Target, AmmeMemoRadiSam system protein B: MLRPASHAGAWYSSDGGRLRSQLAKFFTAAASTTGPVPGARVLVGPHAGYTYLGPRLAETFAAWDTSKVRRVFVLGPSHHVYFRNKALTSHYALYETPLGPLPVDTEVCAKLCELTLGAFGYMLLAVDEEEHSFEMHAPFIVYRAQQEKVDVKIVPIMVSGLNKALREKIVQELSPYFADEQNAFVVLLDFCHWGRRFGYTEYVPGKDLGECSEYTESVARAPGANKIWQSIEFLDRKAMEIALVGSLAKWDEYIEETGNTICGQKPLAIVLRLLEEAQALKGFNWLGYSQSSQVTRPSELSVSYALGYVVA

Starting binder, a 67-residue miniprotein: MSLEDRKLRTLELELDNSEFKKAIVVIDEDYDVIEMTIFQRDLDGILDSEAGEKMHEEVVEIVKKLR

Computed backbone of the complex, before any changes:
């Protein structure tokens, strides 16, 4: 069963030649500043348009150490469906891309779904096809694998409702793979989605998270108060600092306190727990941060992006 | 016999809810819910996990009434 490139032509070019040329430009530019980092097999990246974030995505994938990798776990949020008590993997045998096929490791997917903890199941095919975020990383994985002349298979893992009990089951099942250097992990993560359209208008007027509350003009008019986009950056950089330290407890506390609309915060929490269990954090590096626009009014919106890798 | 699989049924339920349009529910012979996927109406919106959790509980009750 082949998963079609359902978002080609919308989120990225459906023309294989144009897409390859675009990625070649991104990776050529990235090579001047970023090369493979020994042991960098955990990547963190957003799922946004290639014109916008392609150069940063290429820097992230250029840092990826492919030398021993044969399998890539892709952990991402569900954008369109709610489910609980399980993480979901793909029932497809491969993902089609304009650059060629990206095989799914169907044996690992089946094994995860057959384990006694019951932490994994299969996506409905329509759910798999409709979710854009996993697909948006597929051309980068294919391109980098072709560049490095390695064969890789993916294990997509979609997360929706995630309580602590489910998180522990997922971590228990993934720990053997996480410990094996033949496996890389890609975490799909967009930072703050801010604005009335997203139902999130929390605002920090100064430099204290304790001041975080719904935006009002009266608070924002105070002398020296942050502009909205500066408040968003403050919130996101606090999240980035917590992830850098690798503290799951601080991460959970931060999300609870701020409600920051980070779409991949649950997949990231799983990886933070894997790093803790393995005592594996050797180096976490954020390569960049950006916002889709500099918001100055709550009727406007933005999405924030950060990219990086973890040596594990 | 213990060697035979339980029969599972899939239900597609339209939802009267402002955030969620339908649920696809896998049930067993006793109408116990085995799996459920709840579809968001606004594909460009943020998926609200608390709202999703609440809708899940409501659908379980709907399924019980079908028994």
């Amino acid at each position: 069963m082949l998963r079609p490139a359902s978002h080609a032509g919308a989120w990225y070019s459906s023309d294989g030649g144009r897409l390859r040329s675009q990625l070649a430009k991104f990776f050529t530019a990235a090579a001047s500043t970023t090369g493979p980092v020994p042991g960098a097999r955990v990547l963190v990246g957003p799922h946004a348009g290639y014109t916008y974030l392609g150069p940063r995505l290429a820097e992230t994938f250029a840092a990826w150490d492919t030398s021993k990798v044969r399998r890539v776990f892709v952990l991402g949020p569900s954008h369109h469906v709610y489910f609980r008590n399980k993480a979901l993997t793909s029932h497809y045998a491969l993902y089609e891309t304009p650059l060629g096929p990206l095989p799914v490791d169907t044996e690992v997917c089946a094994k995860l779904c057959e384990l006694t903890l019951g932490a994994f199941g299969y996506m409905l095919l329509a759910v798999d096809e409709e979710e854009h975020s996993f697909e948006m990383h597929a051309p980068f994985i294919v391109y980098r694998a072709q560049q490095e002349k390695v064969d890789v298979k993916i294990v997509p893992i979609m997360v929706s409702g995630l309580n602590k009990a489910l998180r522990e089951k997922i971590v228990q099942e993934l720990s053997p793979y996480f410990a094996d250097e033949q496996n890389a992990f890609v975490v799909l993560l967009d930072f703050c989605h801010w604005g009335r359209r997203f139902g999130y208008t929390e605002y920090v007027p100064g430099k204290d998270l304790g001041e975080c509350s719904e935006y009002t003009e009266s608070v924002a008019r105070a002398p020296g108060a942050n502009k909205i986009w500066q408040s968003i950056e403050f919130l996101d950089r606090k999240a980035m600092e917590i992830a850098l330290v690798g503290s799951l407890a601080k991460w959970d506390e931060y999300i609870e306190e701020t409600g920051n609309t980070i779409c991949g915060q649950k997949p990231l929490a799983i990886v933070l727990r894997l790093l803790e269990e393995a005592q594996a954090l050797k180096g976490f590096n954020w390569l960049g941060y950006s916002q889709s626009s500099q918001v100055t009014r709550p009727s406007e919106l933005s999405v924030s992006y950060a990219l990086g890798y973890v040596v594990a | 016999m213990s060697l035979e699989d339980r029969k599972l049924r899939t239900l597609e339920l339209e939802l009267d809810n402002s955030e969620f349009k339908k649920a696809i529910v896998v049930i067993d012979e006793d109408y116990d819910v085995i799996e459920m996927t709840i579809f968001q109406r606004d594909l460009d919106g943020i998926l609200d996990s608390e709202a999703g959790e609440k809708m899940h509980e409501e659908v379980v009750e709907i399924v019980k009434k079908l028994r």

The site centers on the target loop from S78 to K86, whose H80 and Y82 form backbone hydrogen bonds with the binder's third strand. Nearby, the target offers hydrophobic L124, V127 and F198, and positively charged R197 and K266. Every structure and every effect on binding described here comes from computation, with nothing measured. Each step mutates the reference, the best design so far.

## Step 1: Facing R84

What do H56->W and E57->D do in the binder's helix? They are predicted to improve binding, and this design becomes the reference. H56 touches only the target's R84; tryptophan gives up the hydrogen bond to it but spreads across Y82, F83 and R84. D57 keeps the salt bridge to R84. The broader aromatic contact is a plausible cause, though the mutations are not separated.

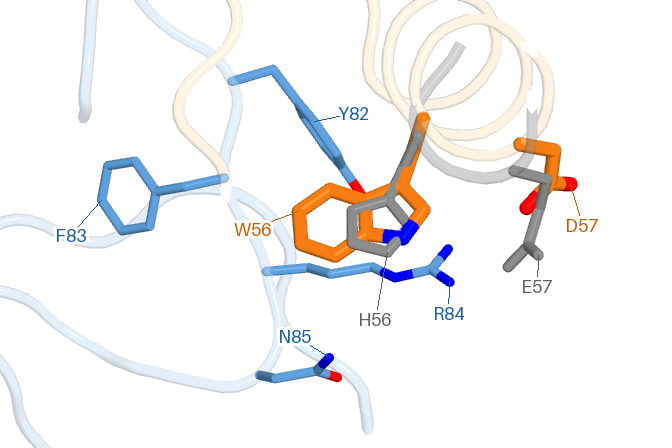
H56->W and E57->D beside target Y82, F83, R84 and N85, with old side chains gray, new ones orange and target residues blue. Dashes in these pictures mark polar contacts in a single prediction; the text goes by what most predictions agree on, which may be fewer bonds.

## Step 2: Two charges

How does the binder fare with D42->N and K65->A? Predicted binding is about unchanged, so the reference stays. Neutral N42 loses the salt bridge to target R197, and binder I46 slips off F198, while position 65 has no lasting contact either way. That salt bridge appears dispensable.

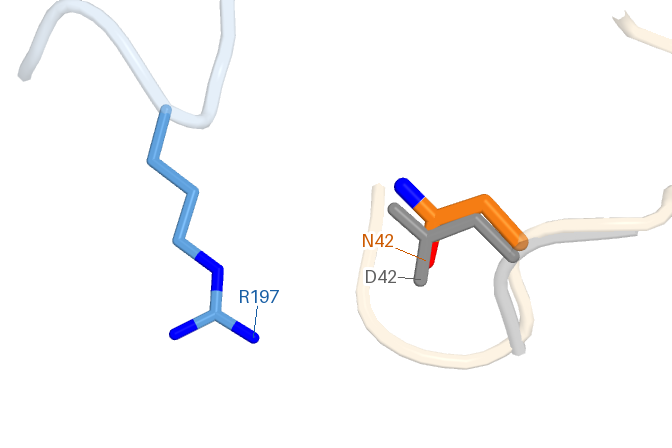
D42->N near target R197.

## Step 3: Strand into loop

What about F39->L, L43->V and D44->E together? This design is expected to be a much weaker binder and is dropped. F39 reaches target V81 and V127, but leucine reaches only V81. V43 loses L43's backbone hydrogen bond and packing with H80, while position 44 stays peripheral. Two smaller hydrophobic side chains probably leave the interface underfilled.

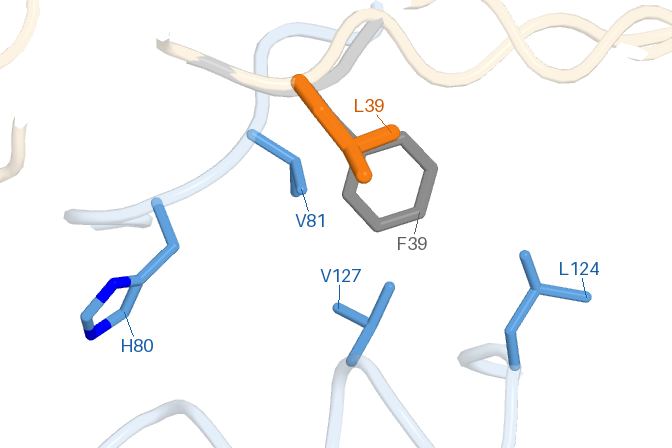
F39->L among target H80, V81, L124 and V127.

## Step 4: Positions 40 and 46

What follows from Q40->E and I46->V? They are predicted to impair binding sharply, and neither is kept. E40 retains the backbone pairing with target H80 but loses glutamine's hydrogen bond to the H79 backbone. V46 still touches H193 and F198. A carboxylate may be costly in this close-fitting spot, although the shorter valine could share the blame.

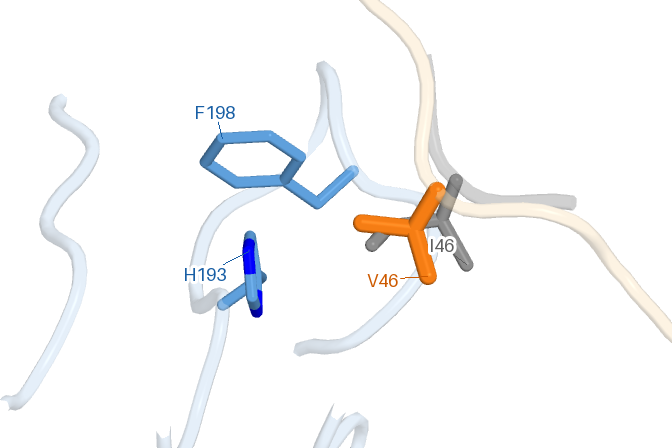
I46->V beside target H193 and F198.

## Step 5: The pairing strand

How do I38->L, F39->Y and D44->N turn out? A much weaker binder is expected, so the reference stands. L38 still pairs with target Y82, and Y39 still meets V81 and V127. Position 44 loses only faint contacts; elsewhere, binder I24 leaves L124 and F20 gains Y82. These changes explain little, though tyrosine's hydroxyl may suit the hydrophobic patch poorly.

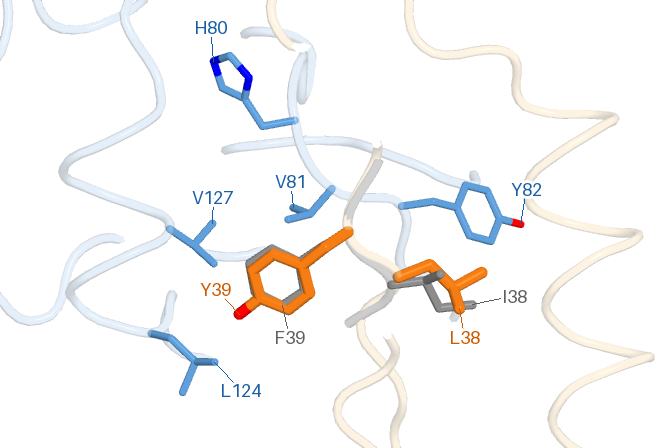
F39->Y and I38->L with target H80, V81, Y82, L124 and V127.

## Step 6: Near two lysines

What happens with E35->V and S49->D? The pair is predicted to impair binding severely and is discarded. In the reference, E35 forms a salt bridge with target K86, and S49 hydrogen-bonds to K266. The mutant cannot be placed reliably on the target, so its contacts offer no explanation.

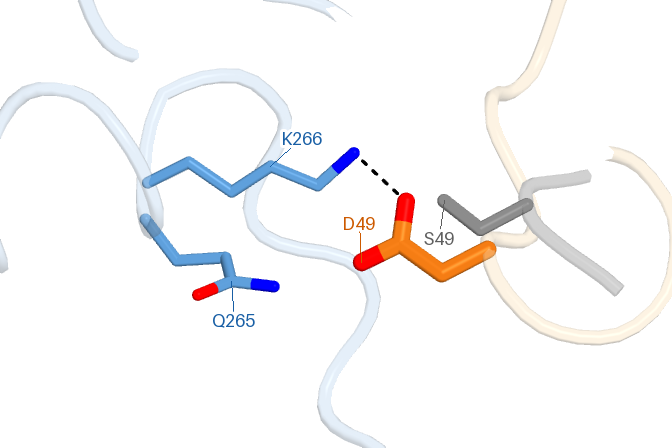
S49->D near target Q265 and K266.

## Step 7: Loop and helix

Where do D42->Y, I46->H and E53->D lead? They give what is expected to be a stronger binder, the new reference. Y42 gives up the bridge to target R197 and finds no lasting partner. H46 keeps F198 and exchanges H193 for T261, while the shorter D53 still engages both Y82 and R84. Binder L47 adds contacts with H79 and H80, suggesting a snugger loop, but no single mutation can take the credit.

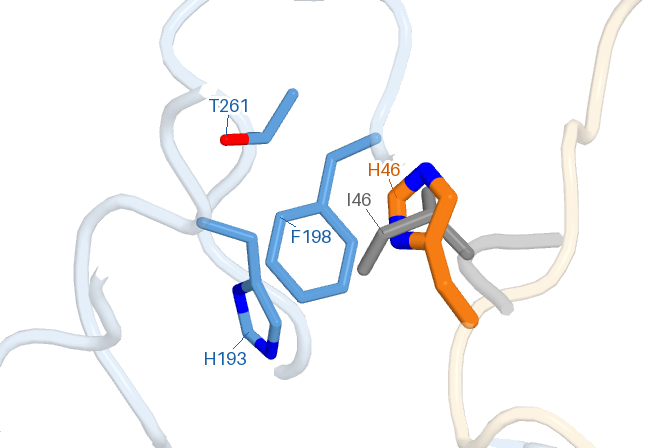
I46->H among target H193, F198 and T261.

## Step 8: Around the central loop

What is the effect of F39->Q, L47->G and D53->S? Binding is predicted to be greatly impaired, and all three are dropped. Q39 only grazes the target where phenylalanine covered V81, L124 and V127. Glycine removes the side chain that lay against H79 through Y82. S53 hydrogen-bonds to R84 but loses the salt bridge and its hold on Y82. A new bridge from binder D48 to K266 apparently cannot offset so much lost packing.

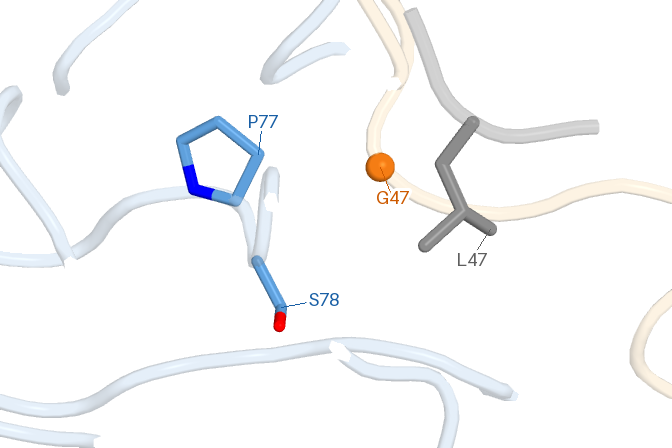
L47->G near target P77 and S78, with the old binder laid onto the new pose.

## Step 9: Three scattered positions

How about E35->Q, L43->P and E61->K? This combination is predicted to improve binding and becomes the reference. Q35 only brushes target K86, L88 and Y122, P43 keeps H80 but loses E130, and position 61 remains out of steady contact. Binder T37 gains L124. Proline may stiffen the loop, but the contacts do not clearly account for the gain.

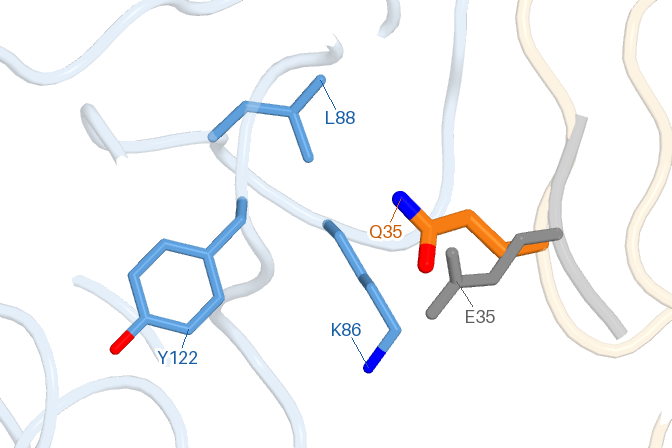
E35->Q near target K86, L88 and Y122.

## Step 10: Strand and helix

What comes of T37->S, I38->L and D53->P? The result is expected to be a far weaker binder and is set aside. It adopts a different pose: S37 hydrogen-bonds to the target's H80 backbone instead of touching V81 and L124, and L38 loses the pairing with Y82. P53 still touches Y82 but can form neither aspartate's hydrogen bond to it nor the salt bridge to R84.

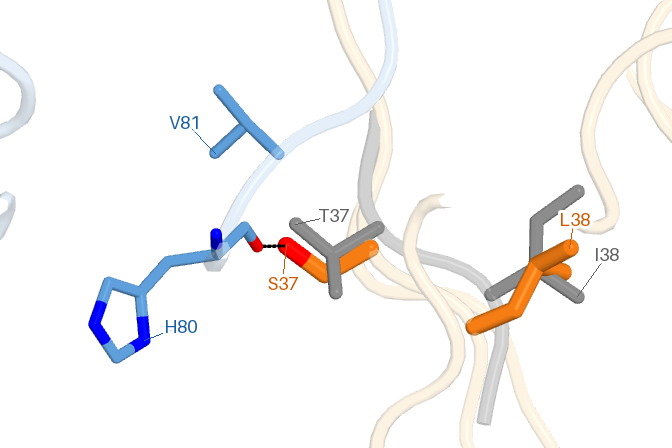
T37->S and I38->L near target H80 and V81, with the old binder laid onto the new pose.

## Step 11: Positions 38 and 53

And I38->L with D53->P, leaving T37 alone? They too are predicted to impair binding heavily and are rejected, so the drop does not require T37->S. P53 again loses its polar contacts, and binder M36 replaces residue 38 as the backbone partner of target Y82, a slip in strand register. Proline is the likelier culprit, since it can distort a helix and L38 pairs normally in step 5.

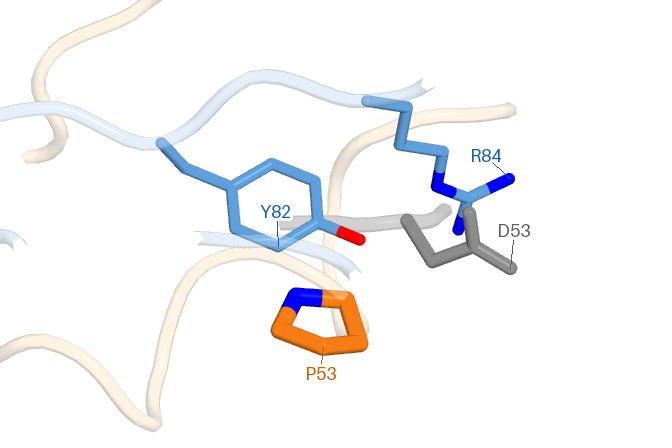
D53->P beside target Y82 and R84.

## Step 12: Positions 24 and 45

What do I24->V and G45->K bring? Predicted binding stays about level, and the reference holds. Valine still reaches target L124, and K45 merely skims H79. Both positions seem to have some latitude.

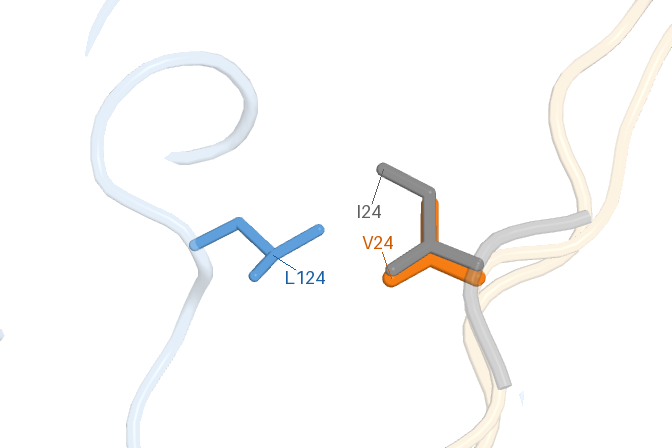
I24->V against target L124.

## Step 13: Either side of F39

How does I38->L fare alongside Q40->I? The design is expected to bind about as well as the reference, which is retained. Both backbone pairings, with target Y82 and H80, survive, and I40 picks up V81 as binder L47 loses it. Leucine is thus tolerable at 38 here, adding to the suspicion on P53. Position 40 can do without glutamine, hinting that any harm from E40 lies in its charge.

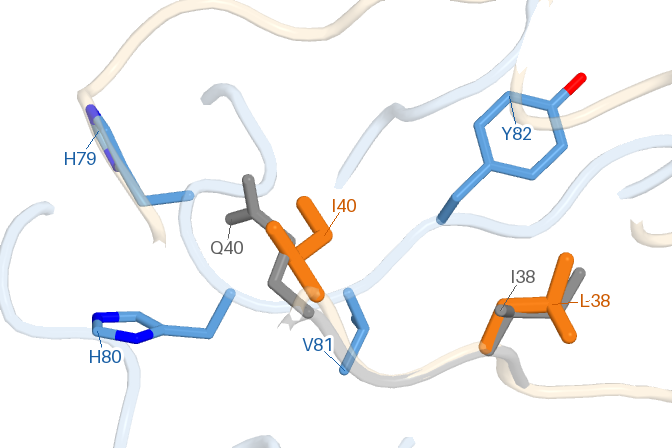
Q40->I and I38->L along target H79, H80, V81 and Y82.

## Step 14: Along the helix

What do S49->M and W56->Y achieve? They are predicted to improve binding, and both are kept. Methionine trades serine's hydrogen bond to target K266 for packing against Y82 and S160. Y56 releases F83 but holds Y82 and R84. Binder D53 adds a backbone hydrogen bond to R84, and Q35 settles against K86 and L88. Enclosing Y82 more fully may explain the gain.

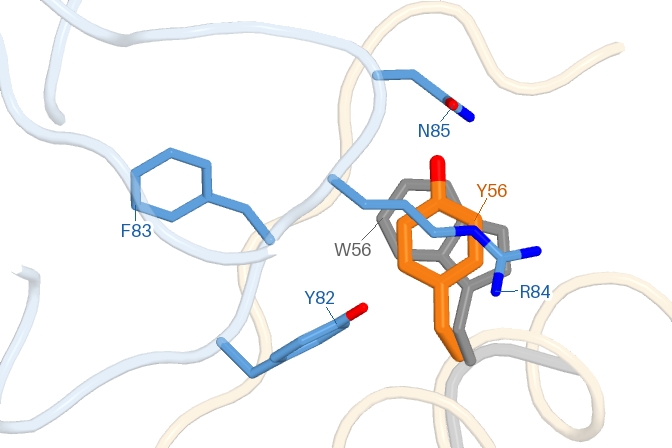
W56->Y beside target Y82, F83, R84 and N85.

## What the target asks for

The step 14 design is the best overall, with a confidently modelled interface, and is expected to be a much stronger binder than the start.

Its sequence: MSLEDRKLRTLELELDNSEFKKAIVVIDEDYDVIQMTIFQRYPDGHLDMEAGDKMYDEVVKIVKKLR

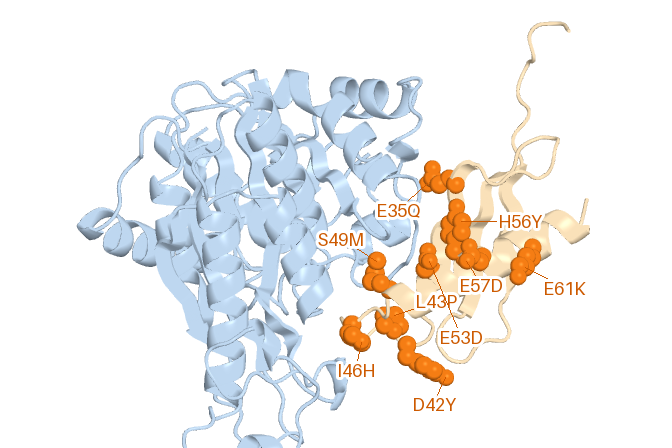
The final complex, with the target pale blue, the binder pale orange and side chains that differ from the start as orange spheres.

The predictions favor a binder strand that pairs with target Y82 and H80 through the backbones of residues 38 and 40. They favor phenylalanine at 39 over the target's V81, L124 and V127, with binder T37 and I24 alongside. Target Y82 is best surrounded by hydrophobic L47 and M49 and an aromatic residue at 56, while acidic residues at 53 and 57 hold R84. At the edges, binder Q35, P43 and H46 meet target K86, H80 and F198, respectively, and the salt bridge to R197 seems optional.

The predictions argue against replacing F39, stripping the side chain from 47, removing the acid at 53, especially for proline, or placing an acid at 40. Each warning rests on mutations made in combination, so the share of any one remains uncertain.